A tryptophan in a surface loop is the most distinctive feature of this site: a broad aromatic face set among cysteines and a large number of acidic side chains. It belongs to the CENP-V/GFA domain-containing protein from Alphaproteobacteria, the target here. The binder is a 79-residue helical miniprotein.

Target sequence: MDKIYEGGCRCGAVRYKVEGAPQIVGLCHCAECRKETGSAFLHYADWPMDRFSVEGRYETYDGRSFCPRCGGTLFHLSEEESRAEIAIASLDAAPSAFTPHREGWIKRRESWLTACPEAEQFKEDPV

Starting binder sequence: LSLEERERKLRRLRWLLELADDISTRSLYRVLRSYARADPDMRRIYEEVREKYGKGGRKTALIVIKRLIKYLEREVREQ

A model of the two together, with the target as the first chain:
């Protein structure tokens, strides 16, 4: 039985689970990711859709799902790719177990941040 | 889609195109898939471009954006 990781919004109205290891773990410094999170970057990880489950009512703006009650940013679900992209900061456990193996759009990284150790560095999109 | 919604999406797409050199391809596709779910004509454009130019990648996303802008400009103008 694979390990189960739980997360959700700030108010508890939306709760999700992911099972097993993610396919990809990364950071993205692009302009859209910064606006979606209100942070200097997005820390994300991808699970297969069949390893993701969710309860509660969430809404989606331009592909980013959030809690309409508290505003918590949660995930992006792509049926087309059978992929659930989790905003890692929305997991209950912190610090998370999910160290980035890639860092994208580093040309936009804040000057006071250093490169994530052992993460492959990409000026723009990771390859 | 209402006229107001079409105008908002048009402004959003113009912003995305203007800032494309600062936005990840993953982010562009999050927006485009959402638009394709919201409107049958935008879905048709999204799928046609992907069939002709490839199903993923940055180049395809930018072509979709440009075609959606032209489509919405026509729709707003004809209202």
């Amino acid at each position: 039985m694979d390990k189960i990781y739980e997360g959700g919004c700030r108010c508890g109205a939306v709760r999700y689970k992911v099972e097993g290891a993610p396919q990809i773990v990364g950071l993205c410094h692009c302009a859209e990711c910064r606006k979606e999170t209100g942070s200097a970057f997005l820390h994300y990880a991808d699970w297969p859709m069949d390893r993701f489950s969710v309860e509660g009512r969430y809404e989606t703006y331009d592909g980013r799902s959030f809690c309409p009650r508290c505003g918590g940013t949660l995930f992006h679900l792509s049926e087309e790719e059978s992929r659930a992209e989790i905003a890692i900061a929305s997991l209950d456990a912190a610090p998370s177990a999910f160290t980035p193996h890639r860092e994208g759009w580093i040309k936009r990284r804040e000057s006071w941040l250093t490169a994530c150790p052992e993460a492959e560095q990409f000026k723009e999109d990771p390859v | 889609l209402s006229l107001e919604e079409r105008e908002r999406k048009l402004r959003r797409l113009r912003w995305l195109l203007e800032l494309a050199d600062d936005i990840s391809t993953r982010s562009l596709y999050r927006v485009l898939r959402s638009y394709a779910r919201a409107d049958p004509d935008m879905r048709r454009i999204y799928e046609e471009v992907r069939e002709k130019y490839g199903k993923g990648g940055r180049k395809t996303a930018l072509i979709v954006i440009k075609r959606l802008i032209k489509y919405l400009e026509r729709e707003v103008r004809e209202q």

The tryptophan is Trp105 of the target. In the starting model, Ser24 and Arg58 of the binder lay against it, while binder arginines on helices 1 and 2 faced target acids, among them Glu32, Asp46, Asp62 and Glu85. Nothing here was measured: the structures were computed, and each change in binding was read from how a structure prediction model judged that variant's interface. Each trial was compared with the incumbent, the best design so far.

## Trial 1: S24M and R33F

One would expect the S24M, R33F variant, compared with the incumbent, to bind the target much more weakly. The incumbent stayed. Ser24, in the loop before helix 2, had sat against target Cys30 and Trp105. Arg33, on helix 2, had formed salt bridges with Glu80 and Glu81, though close to the like charge of Arg83. The model could not place the variant reliably, so its new contacts cannot be described. Phe33 could not have kept the salt bridges, which may have contributed, but the two mutations were not separated.

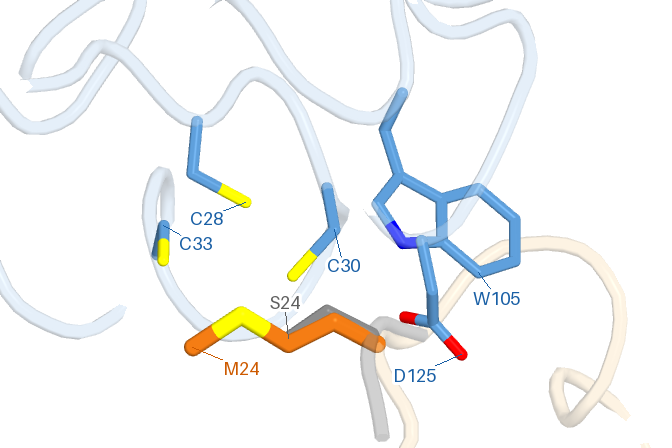
Close-up of S24M, with the old side chain gray, the new one orange and target residues Cys28, Cys30, Cys33, Trp105 and Asp125 in blue. Here and below, any dashes link polar atoms that lie close in one sampled model; the text counts only contacts that most of the models share.

## Trial 2: I23F and R30F

In the I23F, R30F variant, the interaction with the target was, by prediction, greatly weakened. The incumbent stayed. Ile23, in the loop, had rested on target Glu32. Arg30, on helix 2, had bridged Glu36 and Glu85 and lain against Gly63, Arg64 and His76. Again no trustworthy placement came back. Replacing Arg30 with an uncharged ring removed a partner for two acids, a plausible part of the loss, though I23F may have shared in it.

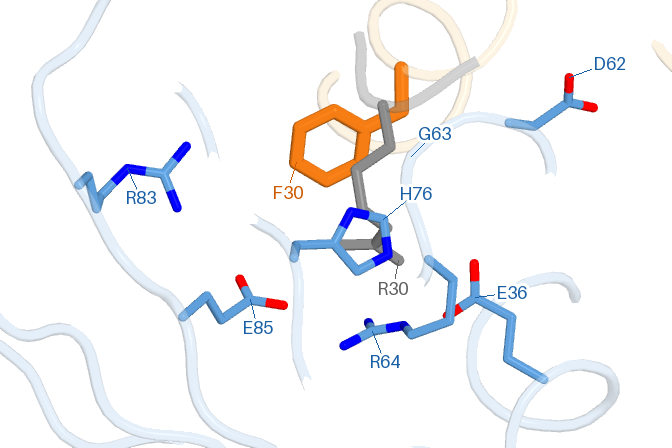
Close-up of R30F with target residues Glu36, Asp62, Gly63, Arg64, His76, Arg83 and Glu85.

## Trial 3: I23A, R26K and R58V

Tried I23A, R26K and R58V together; binding to the target dropped sharply, per model. The incumbent stayed. Ile23 had covered Glu32. Arg26, on helix 2, had leaned on Tyr44 and bridged Asp46 and Glu85, despite the nearby like charges of Arg83 and Arg102. Arg58, on helix 4, had joined Trp105 and Asp125. The variant's pose was too uncertain to show what replaced these contacts. Val58 carries no charge to offer Asp125, one possible factor among three mutations.

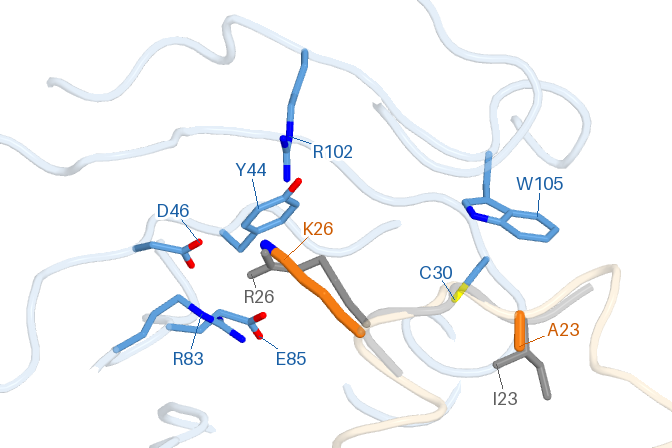
Close-up of R26K and I23A, the variant laid onto the earlier design's pose, with target residues Cys30, Tyr44, Asp46, Arg83, Glu85, Arg102 and Trp105.

## Trial 4: R33M and R58Q

Provided R33M and R58Q are present, the binder's hold on the target will loosen, according to the prediction. The incumbent stayed. This time the contacts could be read. Met33 only grazed target His76, Ser78 and Glu80, where Arg33 had bridged Glu80 and Glu81. Gln58 made no steady contact in place of Arg58's hold on Trp105 and Asp125. Elsewhere, Arg30 came off Arg64, and Tyr46 lost its hydrogen bond to Glu80 and its packing there. Both mutations removed a positive charge facing acids, which probably hurt, but their shares are unknown.

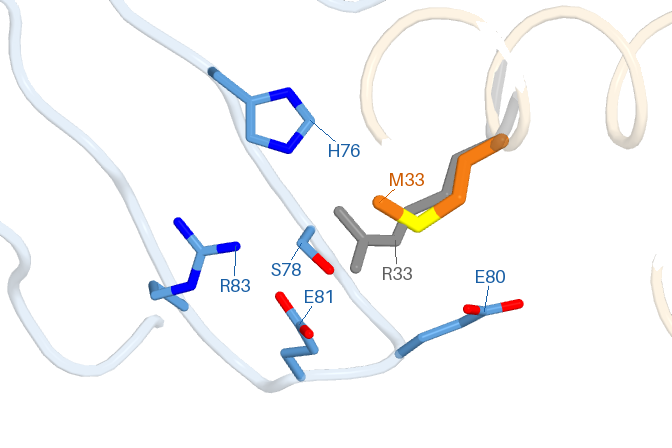
Close-up of R33M with target residues His76, Ser78, Glu80, Glu81 and Arg83.

## Trial 5: S24F, R26N and R58Y

With S24F, R26N and R58Y, the predicted hold of the binder on the target loosened greatly. The incumbent stayed. Before the change, Ser24 touched Cys30 and Trp105, Arg26 bridged Asp46 and Glu85, and Arg58 paired with Asp125 while lying against Trp105. The model gave no dependable view of the replacements. Neither Asn26 nor Tyr58 could restore the lost positive charges, a likely contributor, but S24F cannot be excluded.

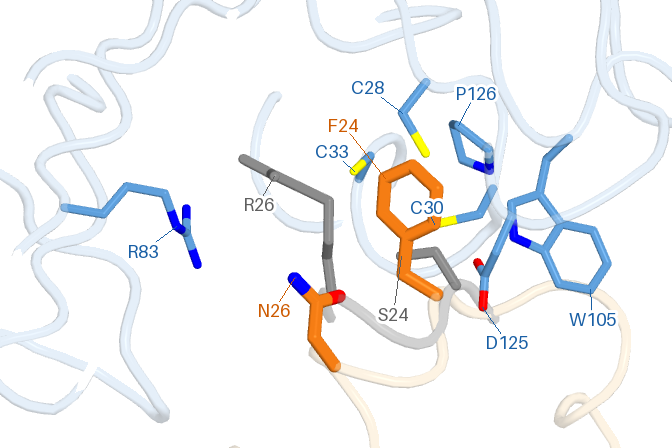
Close-up of S24F and R26N with target residues Cys28, Cys30, Cys33, Arg83, Trp105, Asp125 and Pro126.

## Trial 6: S27A

Introduced into the incumbent, S27A produced a predicted gain in binding to the target. The variant became the new incumbent. Residue 27 is on helix 2, and both the old serine and the new alanine rested on target Glu32. The listed contacts therefore do not explain the gain. Alanine may simply suit this spot better by leaving no hydroxyl at the interface.

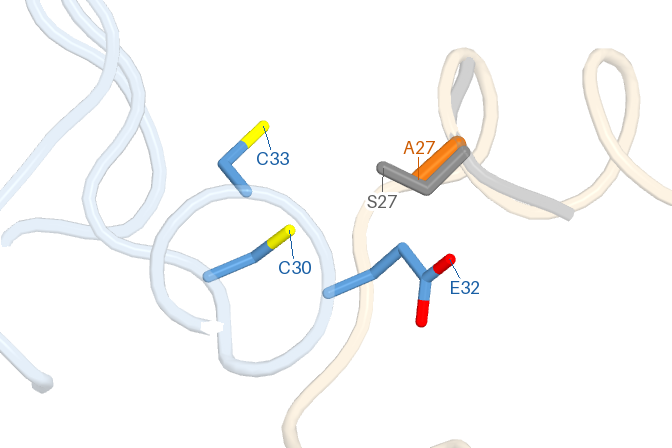
Close-up of S27A with target residues Cys30, Glu32 and Cys33.

## Trial 7: L19N and R50N

One would expect the L19N, R50N variant, compared with the incumbent, to bind the target more tightly. It was carried forward as the new incumbent. Residue 19, on helix 1, had no steady target contact before or after. Asn50, on helix 3, gave up Arg50's salt bridge with Glu80 and touched nothing steadily. Meanwhile Arg8 settled on Tyr61 and bridged Asp62, and Tyr35 gained a hydrogen bond to Asp62. Those new contacts may account for the gain, but which mutation prompted them is unclear.

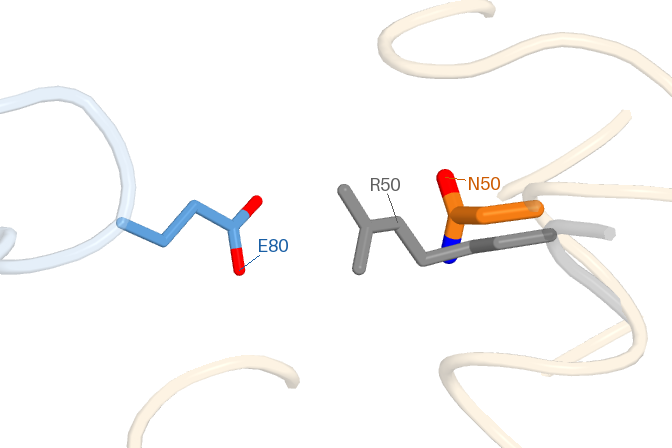
Close-up of R50N with target residue Glu80.

## Trial 8: R37A and Y46F

In the R37A, Y46F variant, the interaction with the target was preserved, by prediction. With no clear gain, the incumbent stayed. Arg37, on helix 2, had bridged target Glu79; Ala37 made no steady contact. Tyr46, on helix 3, had packed against Glu80 and hydrogen-bonded to it; Phe46 kept only a faint touch. Arg33 also moved out of close range of the like-charged Arg83, which may have offset some of what was lost.

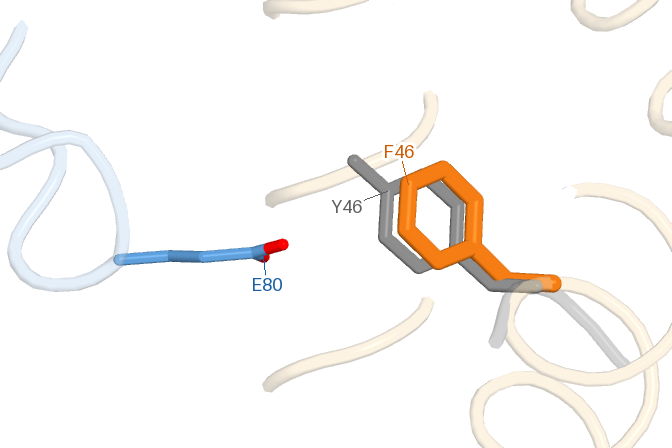
Close-up of Y46F with target residue Glu80.

## Trial 9: A27N

Tried A27N; binding to the target dropped sharply, per model. The incumbent, with Ala27, stayed. Asn27 still lay against Glu32, as alanine and the original serine had. Around it, Arg8 lost its contacts with Tyr61 and Asp62, while Arg12 gained a hydrogen bond to Tyr61 and Ser34 one to Asp62. Asparagine is larger than either alanine or serine, so it may have crowded this part of helix 2 and shifted the binder.

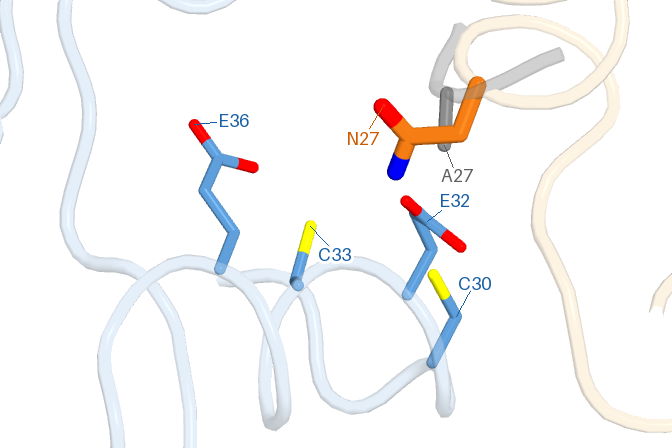
Close-up of A27N with target residues Cys30, Glu32, Cys33 and Glu36.

## Trial 10: R8D, S24A and R37K

Provided R8D, S24A and R37K are present, the binder's hold on the target will tighten, according to the prediction. This variant became the new incumbent. On helix 1, Asp8 kept the hydrogen bond to Tyr61 and the packing there, but gave up Arg8's salt bridge with Asp62. Ala24 covered Cys30 and Trp105 just as Ser24 had, and Lys37 kept the bridge to Glu79. Trp15 newly rested on Ala31, a nonpolar contact that may have helped. The three mutations came together, so none can be credited alone.

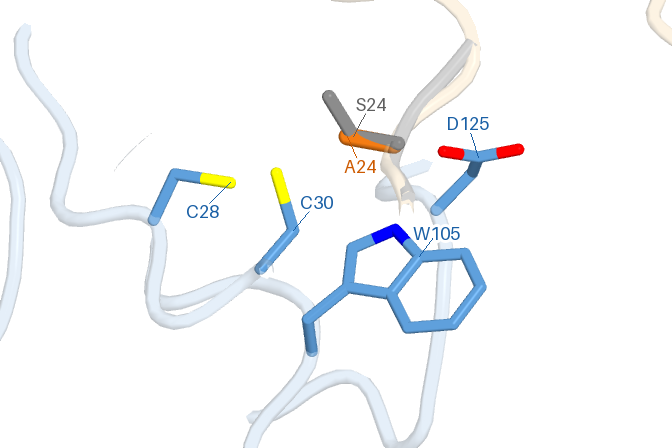
Close-up of S24A with target residues Cys28, Cys30, Trp105 and Asp125.

## Trial 11: R12T, A24W and Y46N

With R12T, A24W and Y46N, the predicted hold of the binder on the target loosened greatly. The incumbent stayed. Arg12, on helix 1, had bridged Glu32 and Asp62 and packed against Tyr61; Thr12 merely brushed Tyr61 and Asp62. Trp24 reached more of the target than Ala24, touching Cys28, Cys30, Cys33, Tyr44, Trp105 and Pro126. Asn46 lost Tyr46's contacts with Glu80, and Arg26 and Arg30 let go of Tyr44 and Arg64. Losing Arg12's charge beside two acids probably mattered, though the mutations remain entangled. Extra contact area at position 24 was evidently not enough.

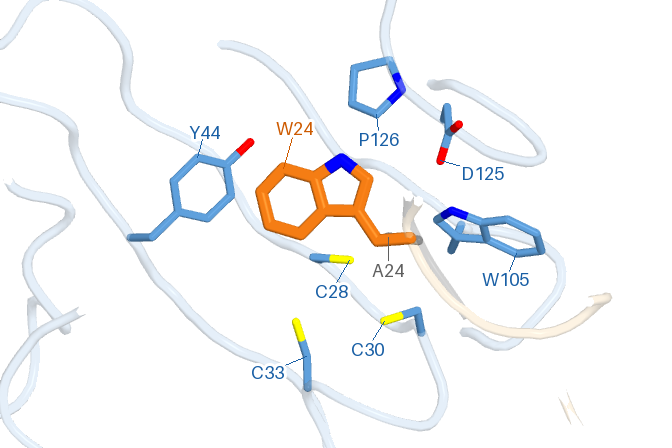
Close-up of A24W with target residues Cys28, Cys30, Cys33, Tyr44, Trp105, Asp125 and Pro126.

## Trial 12: D8V

Introduced into the incumbent, D8V produced a predicted loss in binding to the target. The incumbent stayed. Asp8 had packed against Tyr61 and hydrogen-bonded to it; Val8 scarcely met it. Arg12 also came off Tyr61, Ser34 lost its hydrogen bond to the backbone of Gly63, and Tyr35 lost its own to Asp62. Valine's side chain cannot hydrogen-bond, which likely explains part of the loss.

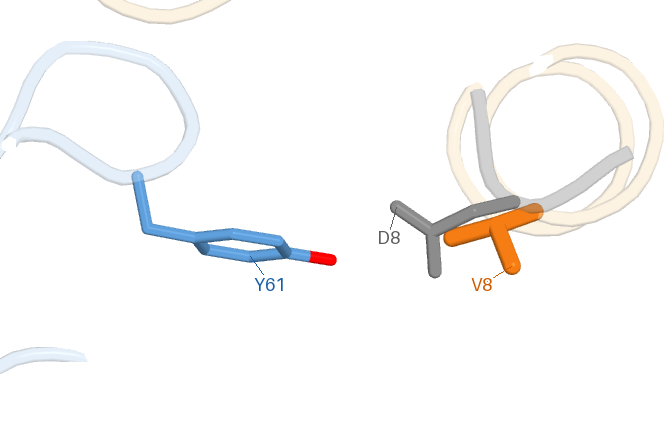
Close-up of D8V with target residue Tyr61.

## Trial 13: L16M

One would expect the L16M variant, compared with the incumbent, to bind the target just as tightly. The incumbent stayed. Leu16, on helix 1, had made only a marginal contact with Glu32, and Met16 made none that lasted. Ile23 also came away from Glu32. One nonpolar side chain had replaced another at the edge of the interface, so a small effect seems reasonable.

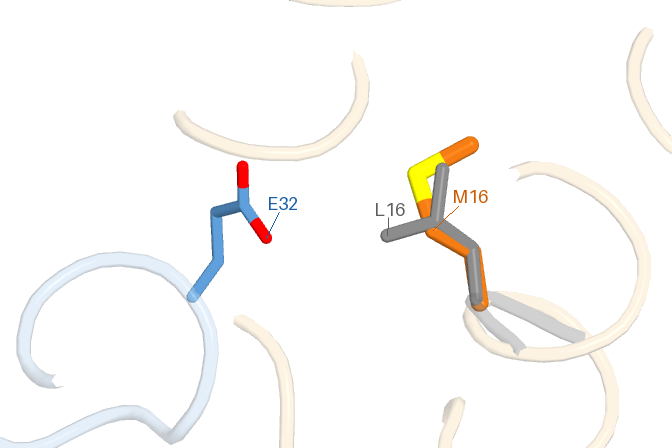
Close-up of L16M with target residue Glu32.

## Trial 14: D21E and R33K

In the D21E, R33K variant, the interaction with the target was weakened, by prediction. The incumbent stayed. Residue 21, in the loop, kept its backbone hydrogen bond to Lys107. Arg33 had hydrogen-bonded to His76 and Ser78, packed against Ser78 and Glu80, and bridged Glu81. Lys33 kept the Ser78 bond and the Glu81 bridge, but lost the rest. Lys37 also dropped Glu79, and Tyr46 its packing on Glu80. Lys33 still set a positive charge near Arg83 while holding less around it, a possible reason for the loss.

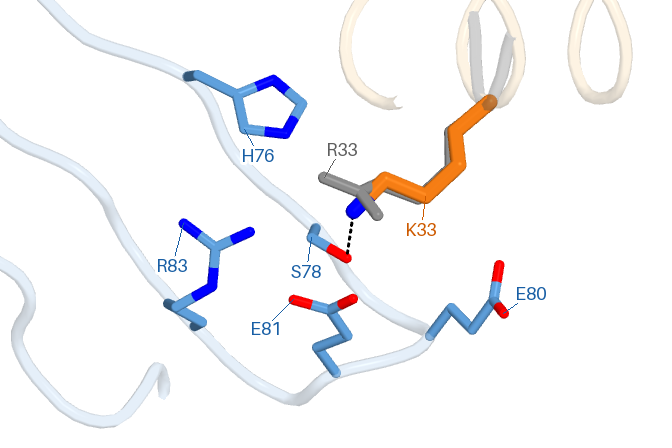
Close-up of R33K with target residues His76, Ser78, Glu80, Glu81 and Arg83.

## Trial 15: R6A, R14K and I23H

Tried R6A, R14K and I23H together; binding to the target dropped sharply, per model. The incumbent stayed. Residues 6 and 14, on helix 1, had no steady target contact before or after. His23 sat on Ala31 as well as Glu32, yet Arg12 lost Tyr61, Trp15 lost Ala31, and Asp21 lost its backbone hydrogen bond to Lys107. Suspicion falls on I23H, which put a more polar side chain in isoleucine's place, but the trial did not isolate it.

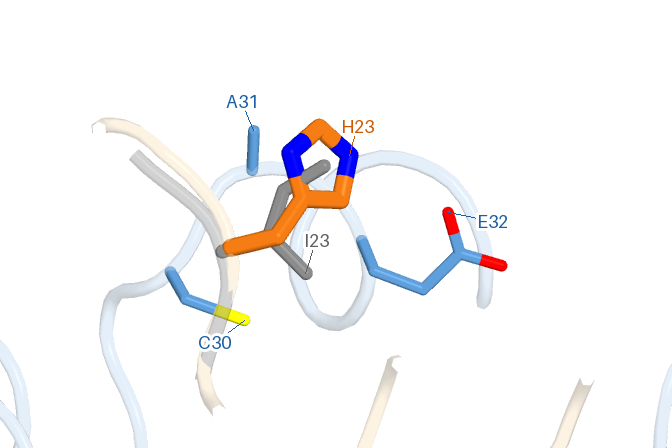
Close-up of I23H with target residues Cys30, Ala31 and Glu32.

## Trial 16: R12L and A20W

Provided R12L and A20W are present, the binder's hold on the target will loosen greatly, according to the prediction. The incumbent stayed. Leu12 still lay against Asp62 but lost both salt bridges and the contact with Tyr61. Trp20, in the loop, met Trp105 no more firmly than Ala20 had. Lys9 gained a bridge to Asp62 and Arg30 a hydrogen bond to His76, while Ile23 left Glu32 and Arg26 lost its bridge to Asp46. Leucine cannot answer the charges of Glu32 and Asp62, a likely part of the loss; A20W may have added to it.

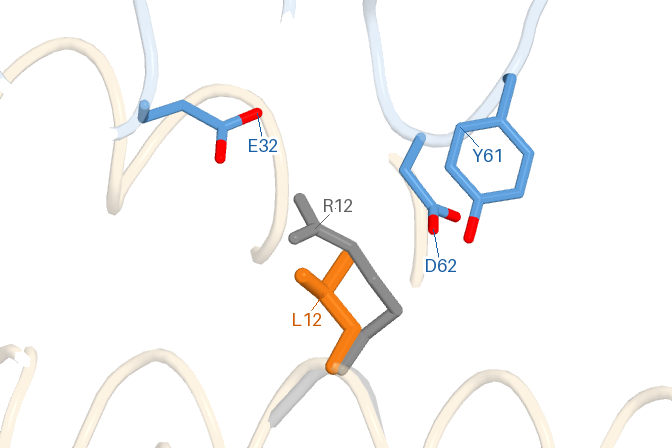
Close-up of R12L with target residues Glu32, Tyr61 and Asp62.

## Trial 17: D21E, R33S and S34A

With D21E, R33S and S34A, the predicted hold of the binder on the target was essentially unchanged. The incumbent stayed. Glu21 kept the backbone hydrogen bond to Lys107. Ser33 only skimmed His76 and Glu80. Ala34, on helix 2, still packed against Asp62 but lost Ser34's hydrogen bond to the backbone of Gly63. Lys37 let go of Glu79, while Lys55 gained salt bridges with Glu80 and Glu81. That new positive charge beside the acids may have made up for Arg33.

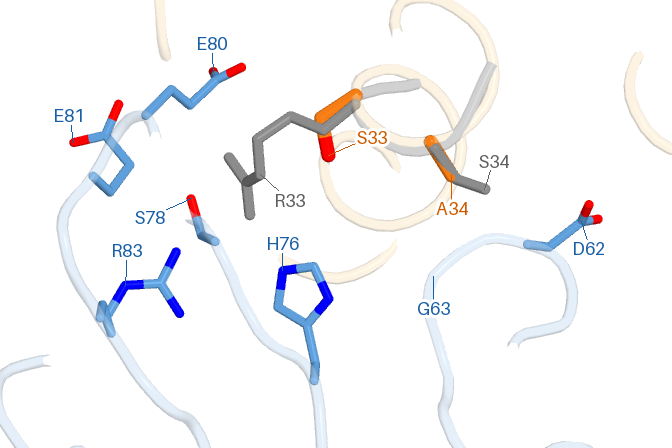
Close-up of R33S and S34A with target residues Asp62, Gly63, His76, Ser78, Glu80, Glu81 and Arg83.

## The best design

The variant from trial 10 remained the overall best, and it was predicted to bind far better than the start. It carries R8D, L19N, S24A, S27A, R37K and R50N.

Final binder sequence: LSLEEREDKLRRLRWLLENADDIATRALYRVLRSYAKADPDMRRIYEEVNEKYGKGGRKTALIVIKRLIKYLEREVREQ

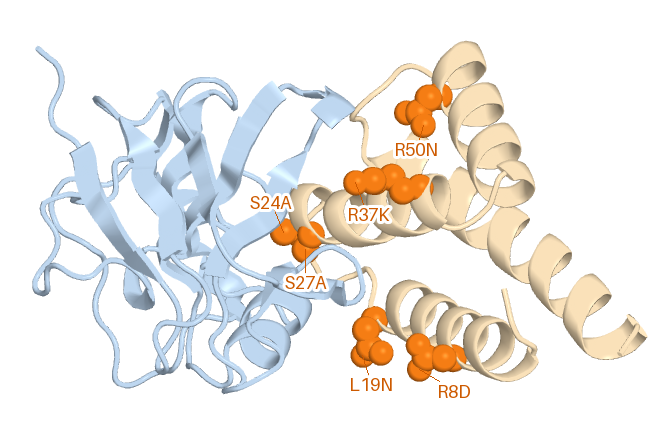
The whole final complex, target pale blue and binder pale orange, with side chains that differ from the start as orange spheres.

## What this target wants from a binder

The predictions favor positive charge where the target is acidic. Arg12 faces Glu32 and Asp62, Arg26 faces Asp46 and Glu85, Arg30 faces Glu36 and Glu85, and Arg58 faces Asp125 beside Trp105. Every replacement tried at these four positions was predicted to weaken binding, though always alongside other mutations. Asp22, bridging Arg108, and Thr25, hydrogen-bonded to Asp125, also belong to the modelled interface but were never varied.

Helix 2 favors a small residue at 27. There the evidence is cleanest: alanine was predicted to beat serine, and asparagine to do much worse than alanine, each tested alone. Position 24, against Cys30 and Trp105, also seems to favor a small side chain: alanine arrived with a gain, while methionine, phenylalanine and tryptophan all came in weaker combinations. Isoleucine is the safest choice at 23, since phenylalanine, alanine and histidine each appeared in much weaker ones. At 8, a side chain able to hydrogen-bond with Tyr61 is favored over valine.

The rim near Glu79 and Glu80 looks more forgiving. Losing the salt bridges from 37 and 50 did not prevent a level or improved prediction, and phenylalanine at 46 was tolerated alongside R37A. Position 33 is less settled: lysine and methionine came with losses, yet serine held level in different company.

The predictions therefore advise against stripping the central arginines, enlarging residue 27, or assuming that a bulky aromatic near Trp105 will help merely because it touches more of the target.